The target is coiled-coil domain-containing protein 30.

Target sequence: MKDQETIKVQYFNEILKMGQENIKVLESDLSEEREKIQHLTSAFTAIQKSLQVNSEEFQNSKSELLCLYKEIQSLPRAEGREQFLVAYNLLLRENSELEAKVSKLAQELELLKHCSVGDRTANLMTSENACEDLVSKGPLLEVEAVSPSEDRQALW

Starting minibinder sequence: PSEEERYENIARRLKKVLAPVVRLRFLIRTGERLSAAAVEAYLAAMSRDEFDAAVRQPNAWDRVGEQVRAQ

Here is the predicted structure of the unmutated complex.
Amino acid sequence: MKDQETIKVQYFNEILKMGQENIKVLESDLSEEREKIQHLTSAFTAIQKSLQVNSEEFQNSKSELLCLYKEIQSLPRAEGREQFLVAYNLLLRENSELEAKVSKLAQELELLKHCSVGDRTANLMTSENACEDLVSKGPLLEVEAVSPSEDRQALW
Amino acid sequence: PSEEERYENIARRLKKVLAPVVRLRFLIRTGERLSAAAVEAYLAAMSRDEFDAAVRQPNAWDRVGEQVRAQ
């Protein structure tokens, strides 16, 4: 009778130890995923910084573009003048298109940065999503590997 | 100042304005940053005939970005 209860207690303790080991494995996996998120967040921040620096250089050349128009218009009518007007008009159109693309990309990168961090926090705070985050919500981080931008071919 | 000198001055100034355009287009298209010095050097080395031919082609500046990367 005592031996039967001792066997039951030992069996229950073995199940507890197995559960504790599973919790340790899940905690290690979660730590690894958090490290991956931090690395991806740093990469997004670096891309945003590069976009901002290049965009600022682009903006700084706009006043020169206006001055160039006046200089080109002062040239005698010839093939060279017309070629410069073609180049100027192309740059003007490129500037308009690039400004729109830069604004869209900057907005998308900011949203992806906050979505990468904010989504996991929001999911953890809801009771249903908190239960699912231990098992199923990890795949959300794979979105960055698949294509976070909708205009990915123009972006990259 | 001759007409040739005026042409060369305007071409040089256009190339300076063009450099950030080439770099920004390449960054947006590929995610890769080109060196400002490399783009500027490539554009400055373009002959008059090469520059005139390039301005006639609608996607010439994307090709410039690819040539700079290949160096």

Every structure described here, and every gain, loss or tie, is computed rather than measured.

## Step 1: Gly31

What comes of serine in place of the binder's Gly31, a loop residue with no lasting target contact? Predicted affinity decreases relative to the start. The serine meets target Ile47 and Leu105, but the binder shifts and loses contacts elsewhere. The loop may need glycine's backbone freedom.

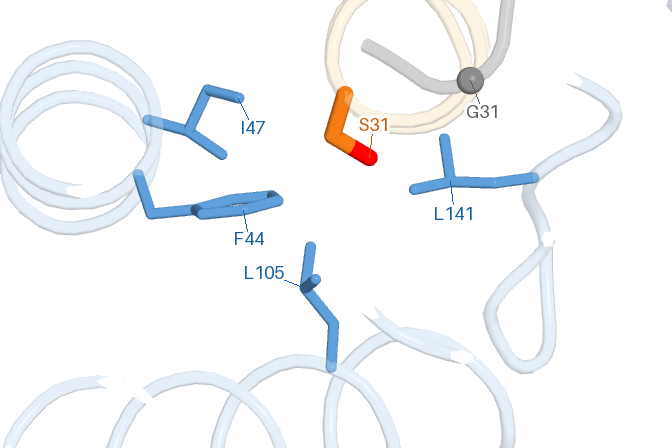
Serine (orange) in place of Gly31 (gray, overlaid), with target Phe44, Ile47 and Leu105 in blue. The close-ups each come from a single predicted structure, whose polar contacts are dashed; some don't hold up in repeat predictions, and the text doesn't count them.

## Step 2: Arg6, Tyr7 and Arg13

On the binder's first helix, Arg6 hydrogen-bonds to target Ser74, Tyr7 lies against target Phe84, and Arg13 pairs with target Glu64. How do serine, methionine and tyrosine fare in their respective places? The variant underperforms badly in silico. No reliable complex emerges, so the cause cannot be traced to any one substitution.

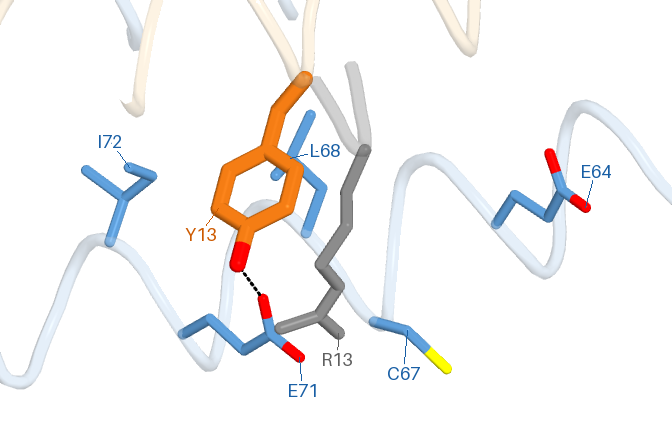
Tyrosine in place of Arg13, with target Glu64, Leu68 and Glu71.

## Step 3: Arg23

Does glutamine in place of Arg23 matter, given this first-helix arginine's salt bridge to target Glu57? Predicted affinity hardly moves, and the starting design stays. Glutamine only grazes target Asn54 and Glu57, but the binder shifts and its Arg33 takes over the bridge, perhaps compensating.

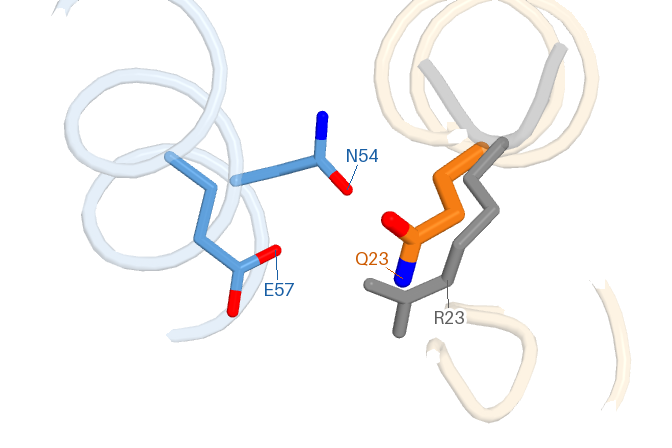
Glutamine in place of Arg23, with target Asn54 and Glu57.

## Step 4: Arg23

And tyrosine in place of Arg23, that same partner of target Glu57? By the model, this design is far less likely to bind. It has no dependable placement on the target. Since glutamine is tolerated, the bulky ring is a likelier cause than the lost charge.

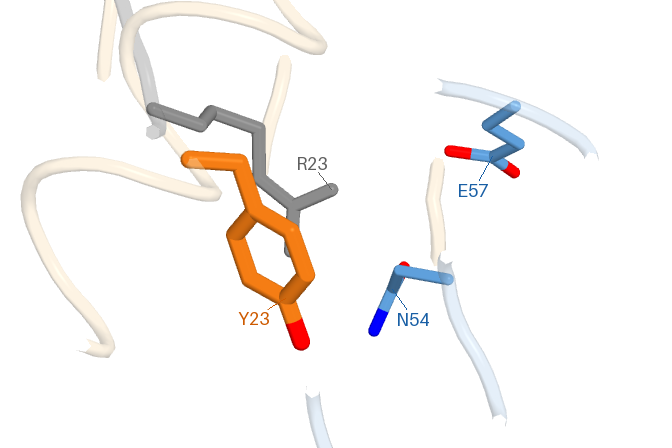
Tyrosine in place of Arg23, with target Asn54 and Glu57.

## Step 5: Arg56

On the binder's third helix, what follows from leucine in place of Arg56, which pairs with target Glu79? The substitution is computed to be unfavorable. Leucine finds no stable partner, and the binder shifts, losing contacts with target Phe58, Gln83 and Leu90. It seems to trade a salt bridge for an unused hydrophobic group.

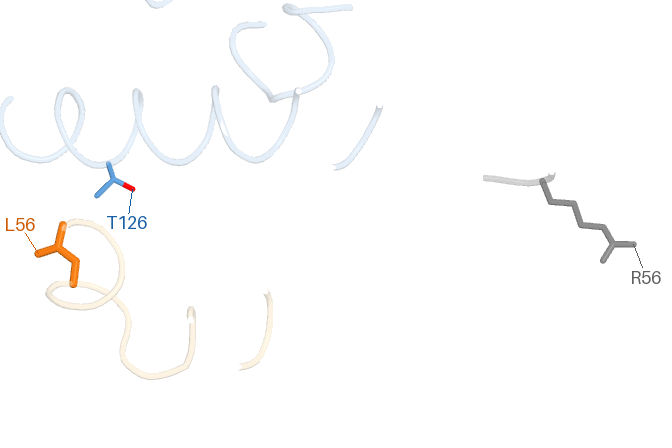
Leucine in place of Arg56, old binder overlaid, with target Thr126.

## Step 6: Gly31

Binder Gly31 has no regular partner on the target, so how does glutamate fare in its place? Predicted affinity decreases sharply. There is no trustworthy complex to inspect, though charge may add to the cost of losing a flexible residue.

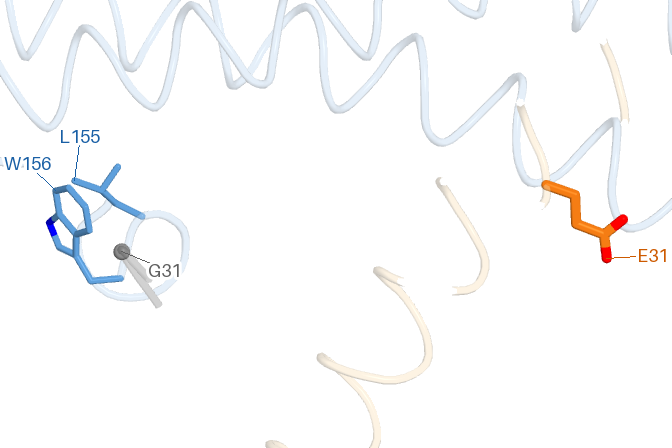
Glutamate in place of Gly31, overlaid on the earlier pose, with target Leu155 and Trp156.

## Step 7: Gly31

What about tyrosine in place of the same unengaged Gly31? It underperforms the start in silico. The ring lies among target Phe44, Ile47 and Leu105 and hydrogen-bonds to Glu108, but the binder moves and gives up other contacts. Every replacement tried here does worse, suggesting that loop shape outweighs added contact.

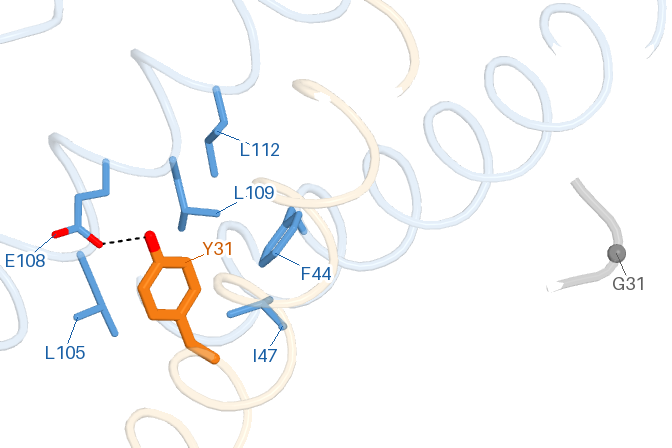
Tyrosine in place of Gly31, old binder overlaid, with target Phe44, Ile47, Leu105 and Glu108.

## Step 8: Arg56

What does asparagine do in place of Arg56, the binder's link to target Glu79? Predicted affinity increases, making this the best design so far. Asparagine merely brushes target Val86, while binder Val55 gains contact with that valine and binder Tyr7 with target Leu75. A small polar residue may let the surrounding surfaces settle together.

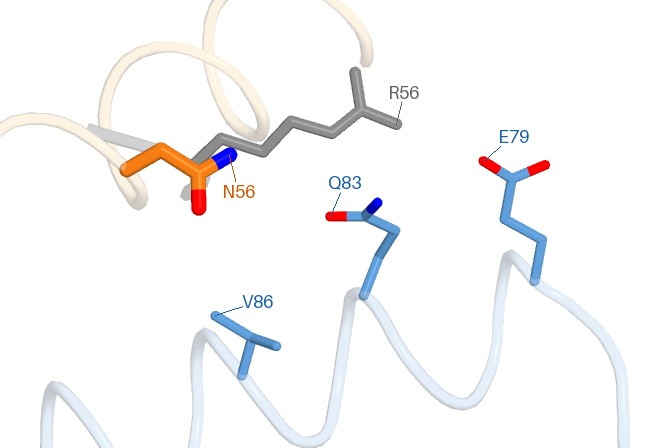
Asparagine in place of Arg56, with target Glu79, Gln83 and Val86.

## Step 9: Arg6

With Asn56 carried forward, what comes of glycine in place of Arg6, which hydrogen-bonds to target Ser74 and leans on Leu75? The change is computed to be highly unfavorable. Those contacts vanish and the binder shifts. Glycine's flexibility may also loosen the first helix.

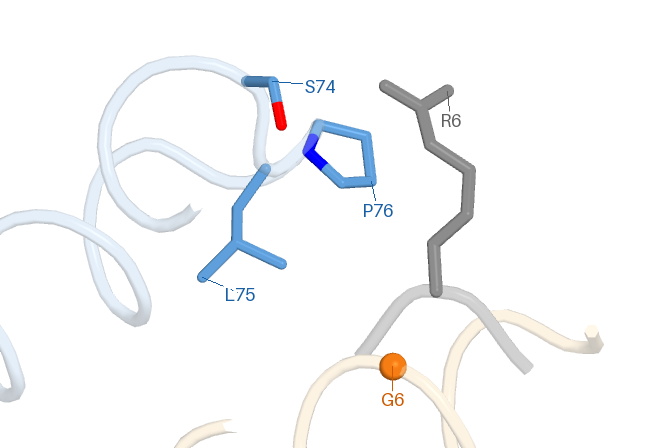
Glycine in place of Arg6, with target Ser74, Leu75 and Pro76.

## Step 10: Val17

Midway along the first helix, binder Val17 touches target Ser61, Glu64 and Leu65. What does leucine do in its place? Predicted affinity is about the same, so valine stays. Leucine keeps those neighbors and reaches target Leu91, but binder Pro20 loses target Glu57, possibly offsetting the gain.

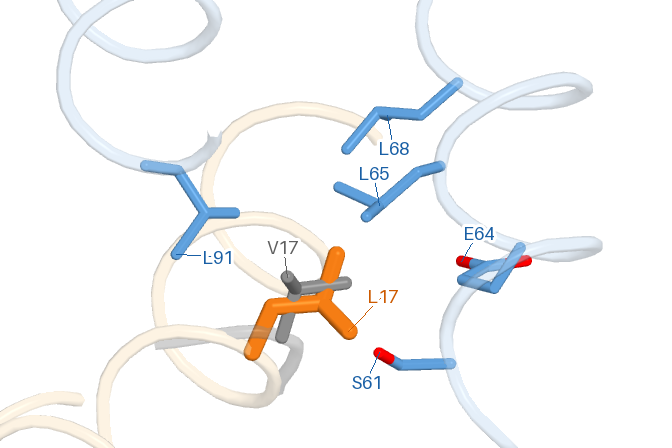
Leucine in place of Val17, with target Ser61, Glu64, Leu65 and Leu91.

## Step 11: Glu3, Arg6 and Arg25

In the binder's first helix, Glu3 grazes target Pro76, Arg6 bonds to target Ser74, and Arg25 pairs with target Glu94. What if valine, leucine and tyrosine take their respective places? Binding becomes much less likely, by the model. Valine rests on target Pro76 and tyrosine on Leu98, while leucine makes little contact. Losing the arginines' polar bonds may contribute, though no substitution is isolated.

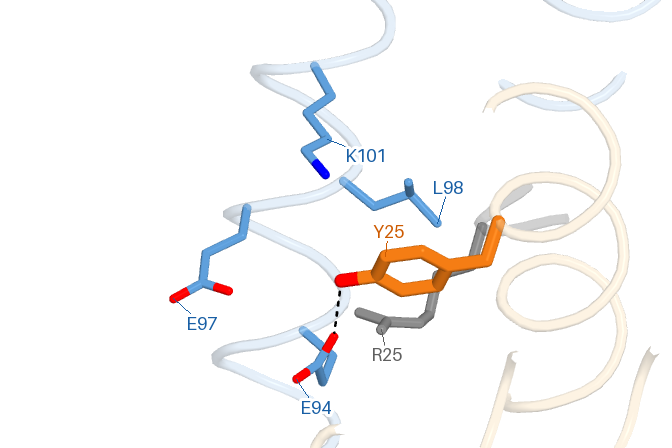
Tyrosine in place of Arg25, with target Glu94, Glu97, Leu98 and Lys101.

## Step 12: Glu3

How does phenylalanine fare in place of Glu3, which scarcely reaches target Pro76? Predicted affinity decreases steeply. The ring settles against target Leu75 and Pro76, and binder Tyr7 loses its hold on that leucine. The rings may compete, but the contacts hardly explain so large a drop.

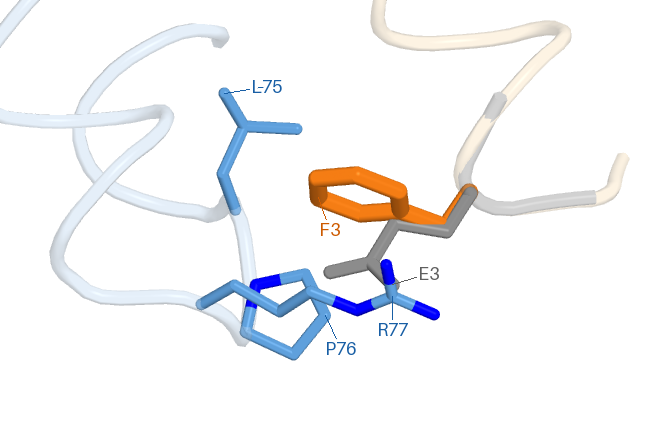
Phenylalanine in place of Glu3, with target Leu75, Pro76 and Arg77.

## Step 13: Pro20, Val21 and Arg23

Binder Pro20 and Arg23 engage target Glu57, while binder Val21 touches target Phe58 and Leu98. What follows from leucine in place of Pro20, tryptophan in place of Val21 and histidine in place of Arg23? The variant greatly underperforms in silico. Leucine adds target Phe58, tryptophan spreads to target Leu65, Leu91 and Asn95, and histidine makes no salt bridge. Crowding is possible, but the effects cannot be separated.

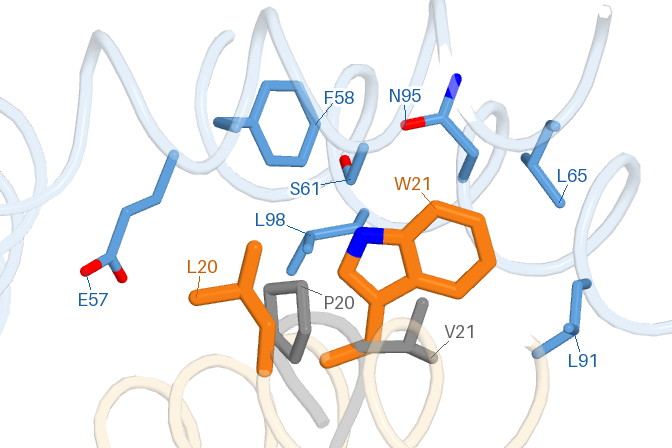
Tryptophan in place of Val21 and leucine in place of Pro20, with target Glu57, Phe58 and Leu91.

## Step 14: Tyr7, Leu14 and Val21

Binder Tyr7 and Leu14 share target Phe84, and binder Val21 meets target Phe58 and Leu98. What about isoleucine in place of Tyr7, with aspartate in place of both Leu14 and Val21? The combination is computed to be strongly unfavorable. No convincing complex forms, plausibly because burying charges against a hydrophobic surface is costly.

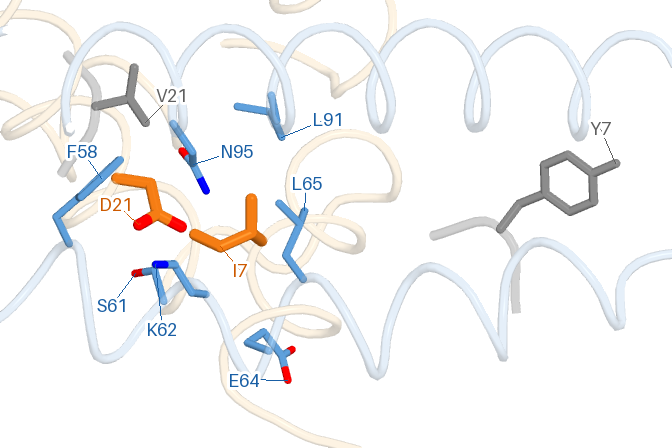
Isoleucine in place of Tyr7 and aspartate in place of Val21, overlaid on the earlier pose, with target Phe58, Leu65 and Leu91.

## Step 15: Trp61

On the binder's fourth helix, what happens with valine in place of Trp61, which rests on target Leu90? It outperforms the best design so far in silico and is carried forward. Valine keeps that contact and adds target Glu94, while binder Leu14, Val17 and Val21 gain target Ala87, Leu91 and Glu94, respectively. Less bulk may let the first helix sit closer.

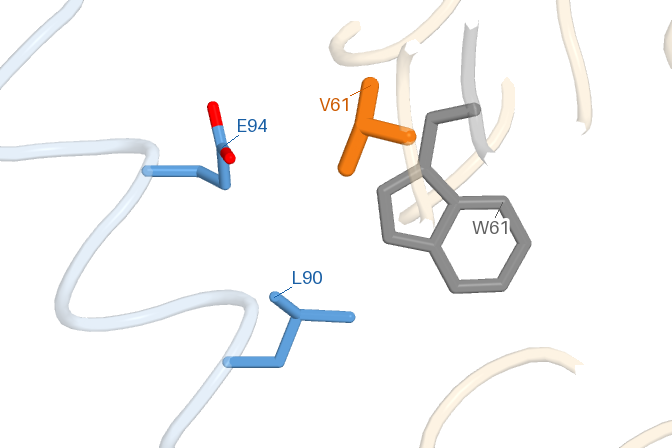
Valine in place of Trp61, with target Leu90 and Glu94.

## Step 16: Val17, Leu18 and Asp52

Binder Val17 and Leu18 now share target Leu91, and Asp52, on the binder's third helix, touches target Gln83. How do isoleucine, phenylalanine and leucine fare in their respective places? The set is computed to be roughly neutral and is not kept. They add target Leu65, Leu90 and Phe84, but packing lost elsewhere may cancel the benefit.

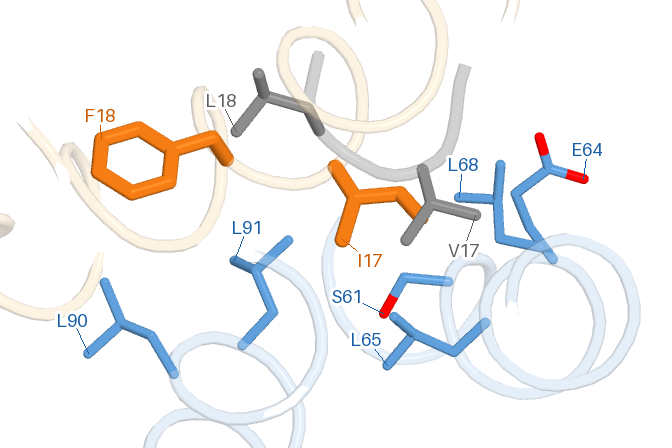
Isoleucine in place of Val17 and phenylalanine in place of Leu18, with target Leu65, Leu90 and Leu91.

## Step 17: Arg13, Leu14 and Arg33

In the binder, Arg13 pairs with target Glu64, Leu14 sits among target Leu68, Phe84 and Ala87, and the loop's Arg33 skims target Ser50. What if histidine, tyrosine and serine take their respective places? Predicted affinity holds about level, and none is retained. Histidine hydrogen-bonds to target Glu64 and Glu71, and tyrosine to the backbone of target Ala87, while serine stays peripheral. The new bonds may simply replace what is lost.

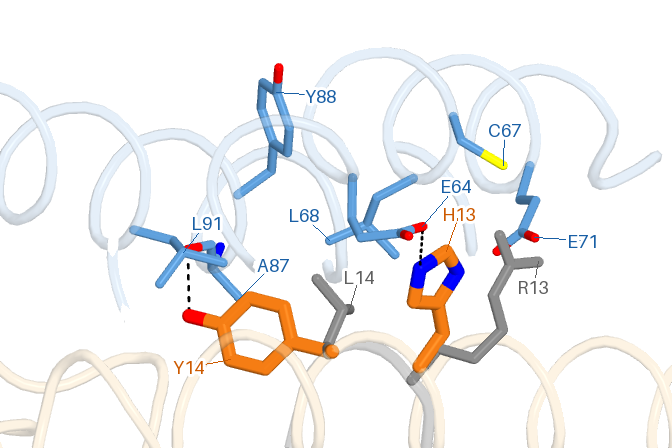
Tyrosine in place of Leu14 and histidine in place of Arg13, with target Glu64, Glu71 and Ala87.

## Step 18: Leu24, Ile28 and Asn56

Late in the binder's first helix, Leu24 touches target Asn54, Phe58, Leu98 and Val102, and Ile28 meets target Lys101 and Leu105. Binder Asn56 now hydrogen-bonds to target Gln83. What comes of arginine in place of both Leu24 and Asn56, with glutamate in place of Ile28? Predicted affinity increases, and all are kept. Arg24 forms a salt bridge with target Glu57, Glu28 forms one with target Lys101, and the restored Arg56 lies against target Val86. Matching charges probably helps, though the credit belongs to the combination.

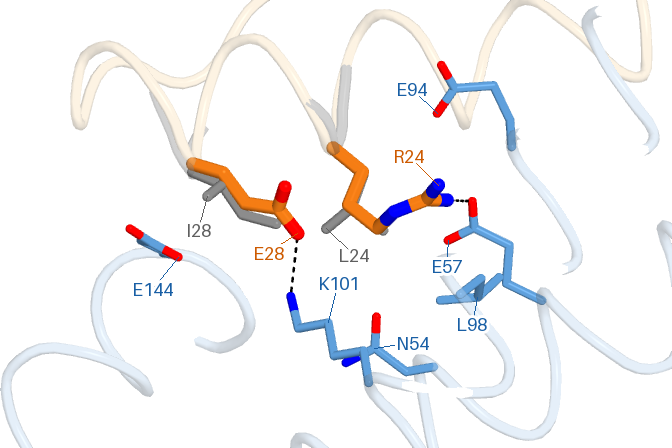
Arginine in place of Leu24 and glutamate in place of Ile28, old binder overlaid, with target Glu57, Leu98 and Lys101.

## Step 19: Leu27

Does methionine in place of Leu27 matter, now that this first-helix residue has no consistent target contact? The variant is about as likely to bind, by the model, so leucine stays. Methionine finds no partner either, which probably explains the tie.

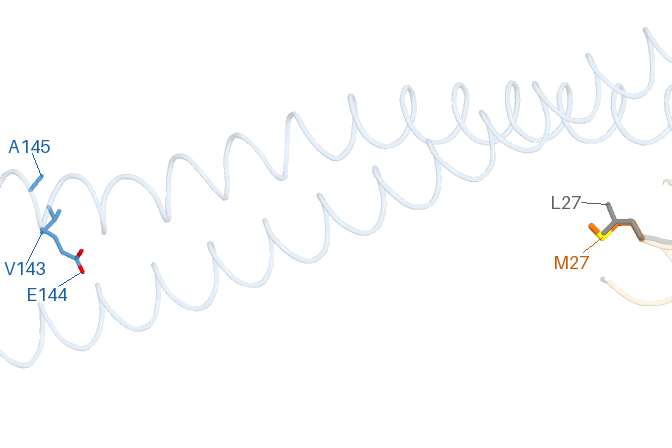
Methionine in place of Leu27, with target Val143, Glu144 and Ala145.

## What the predictions favor

The best design overall comes from step 18 and far outperforms the start in silico. It carries arginine in place of Leu24, glutamate in place of Ile28 and valine in place of Trp61.

Final sequence: PSEEERYENIARRLKKVLAPVVRRRFLERTGERLSAAAVEAYLAAMSRDEFDAAVRQPNAVDRVGEQVRAQ

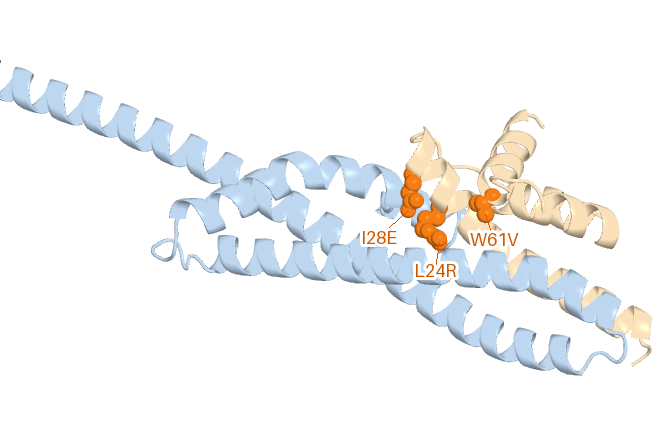
The final complex, with the target pale blue, the binder pale orange and side chains that differ from the start as orange spheres.

The predictions favor a hydrophobic stripe along the binder's first helix, where Tyr7, Ile10, Leu14, Val17 and Leu18 cover target Leu65, Leu68, Leu75, Phe84 and Leu91. Binder Phe51, Val55 and Val61 extend it over target Ala87 and Leu90, with compact valine preferred to tryptophan at position 61. Around this core they favor polar partners: binder Glu3 for target Arg77, Arg6 for Ser74, Arg13 for Glu64, Arg24 for Glu57, Arg25 for Glu94 and Glu97, and Glu28 for Lys101.

On the binder, the predictions argue against replacing Gly31 or Arg6, against large aromatic rings at positions 3 and 23, and against leucine at 56. Less certainly, because these substitutions come in groups, they disfavor aspartate at 14 and 21 and tryptophan at 21. This target appears to want a snug hydrophobic core bordered by matching charges, and extra contact alone is no guarantee of higher predicted affinity.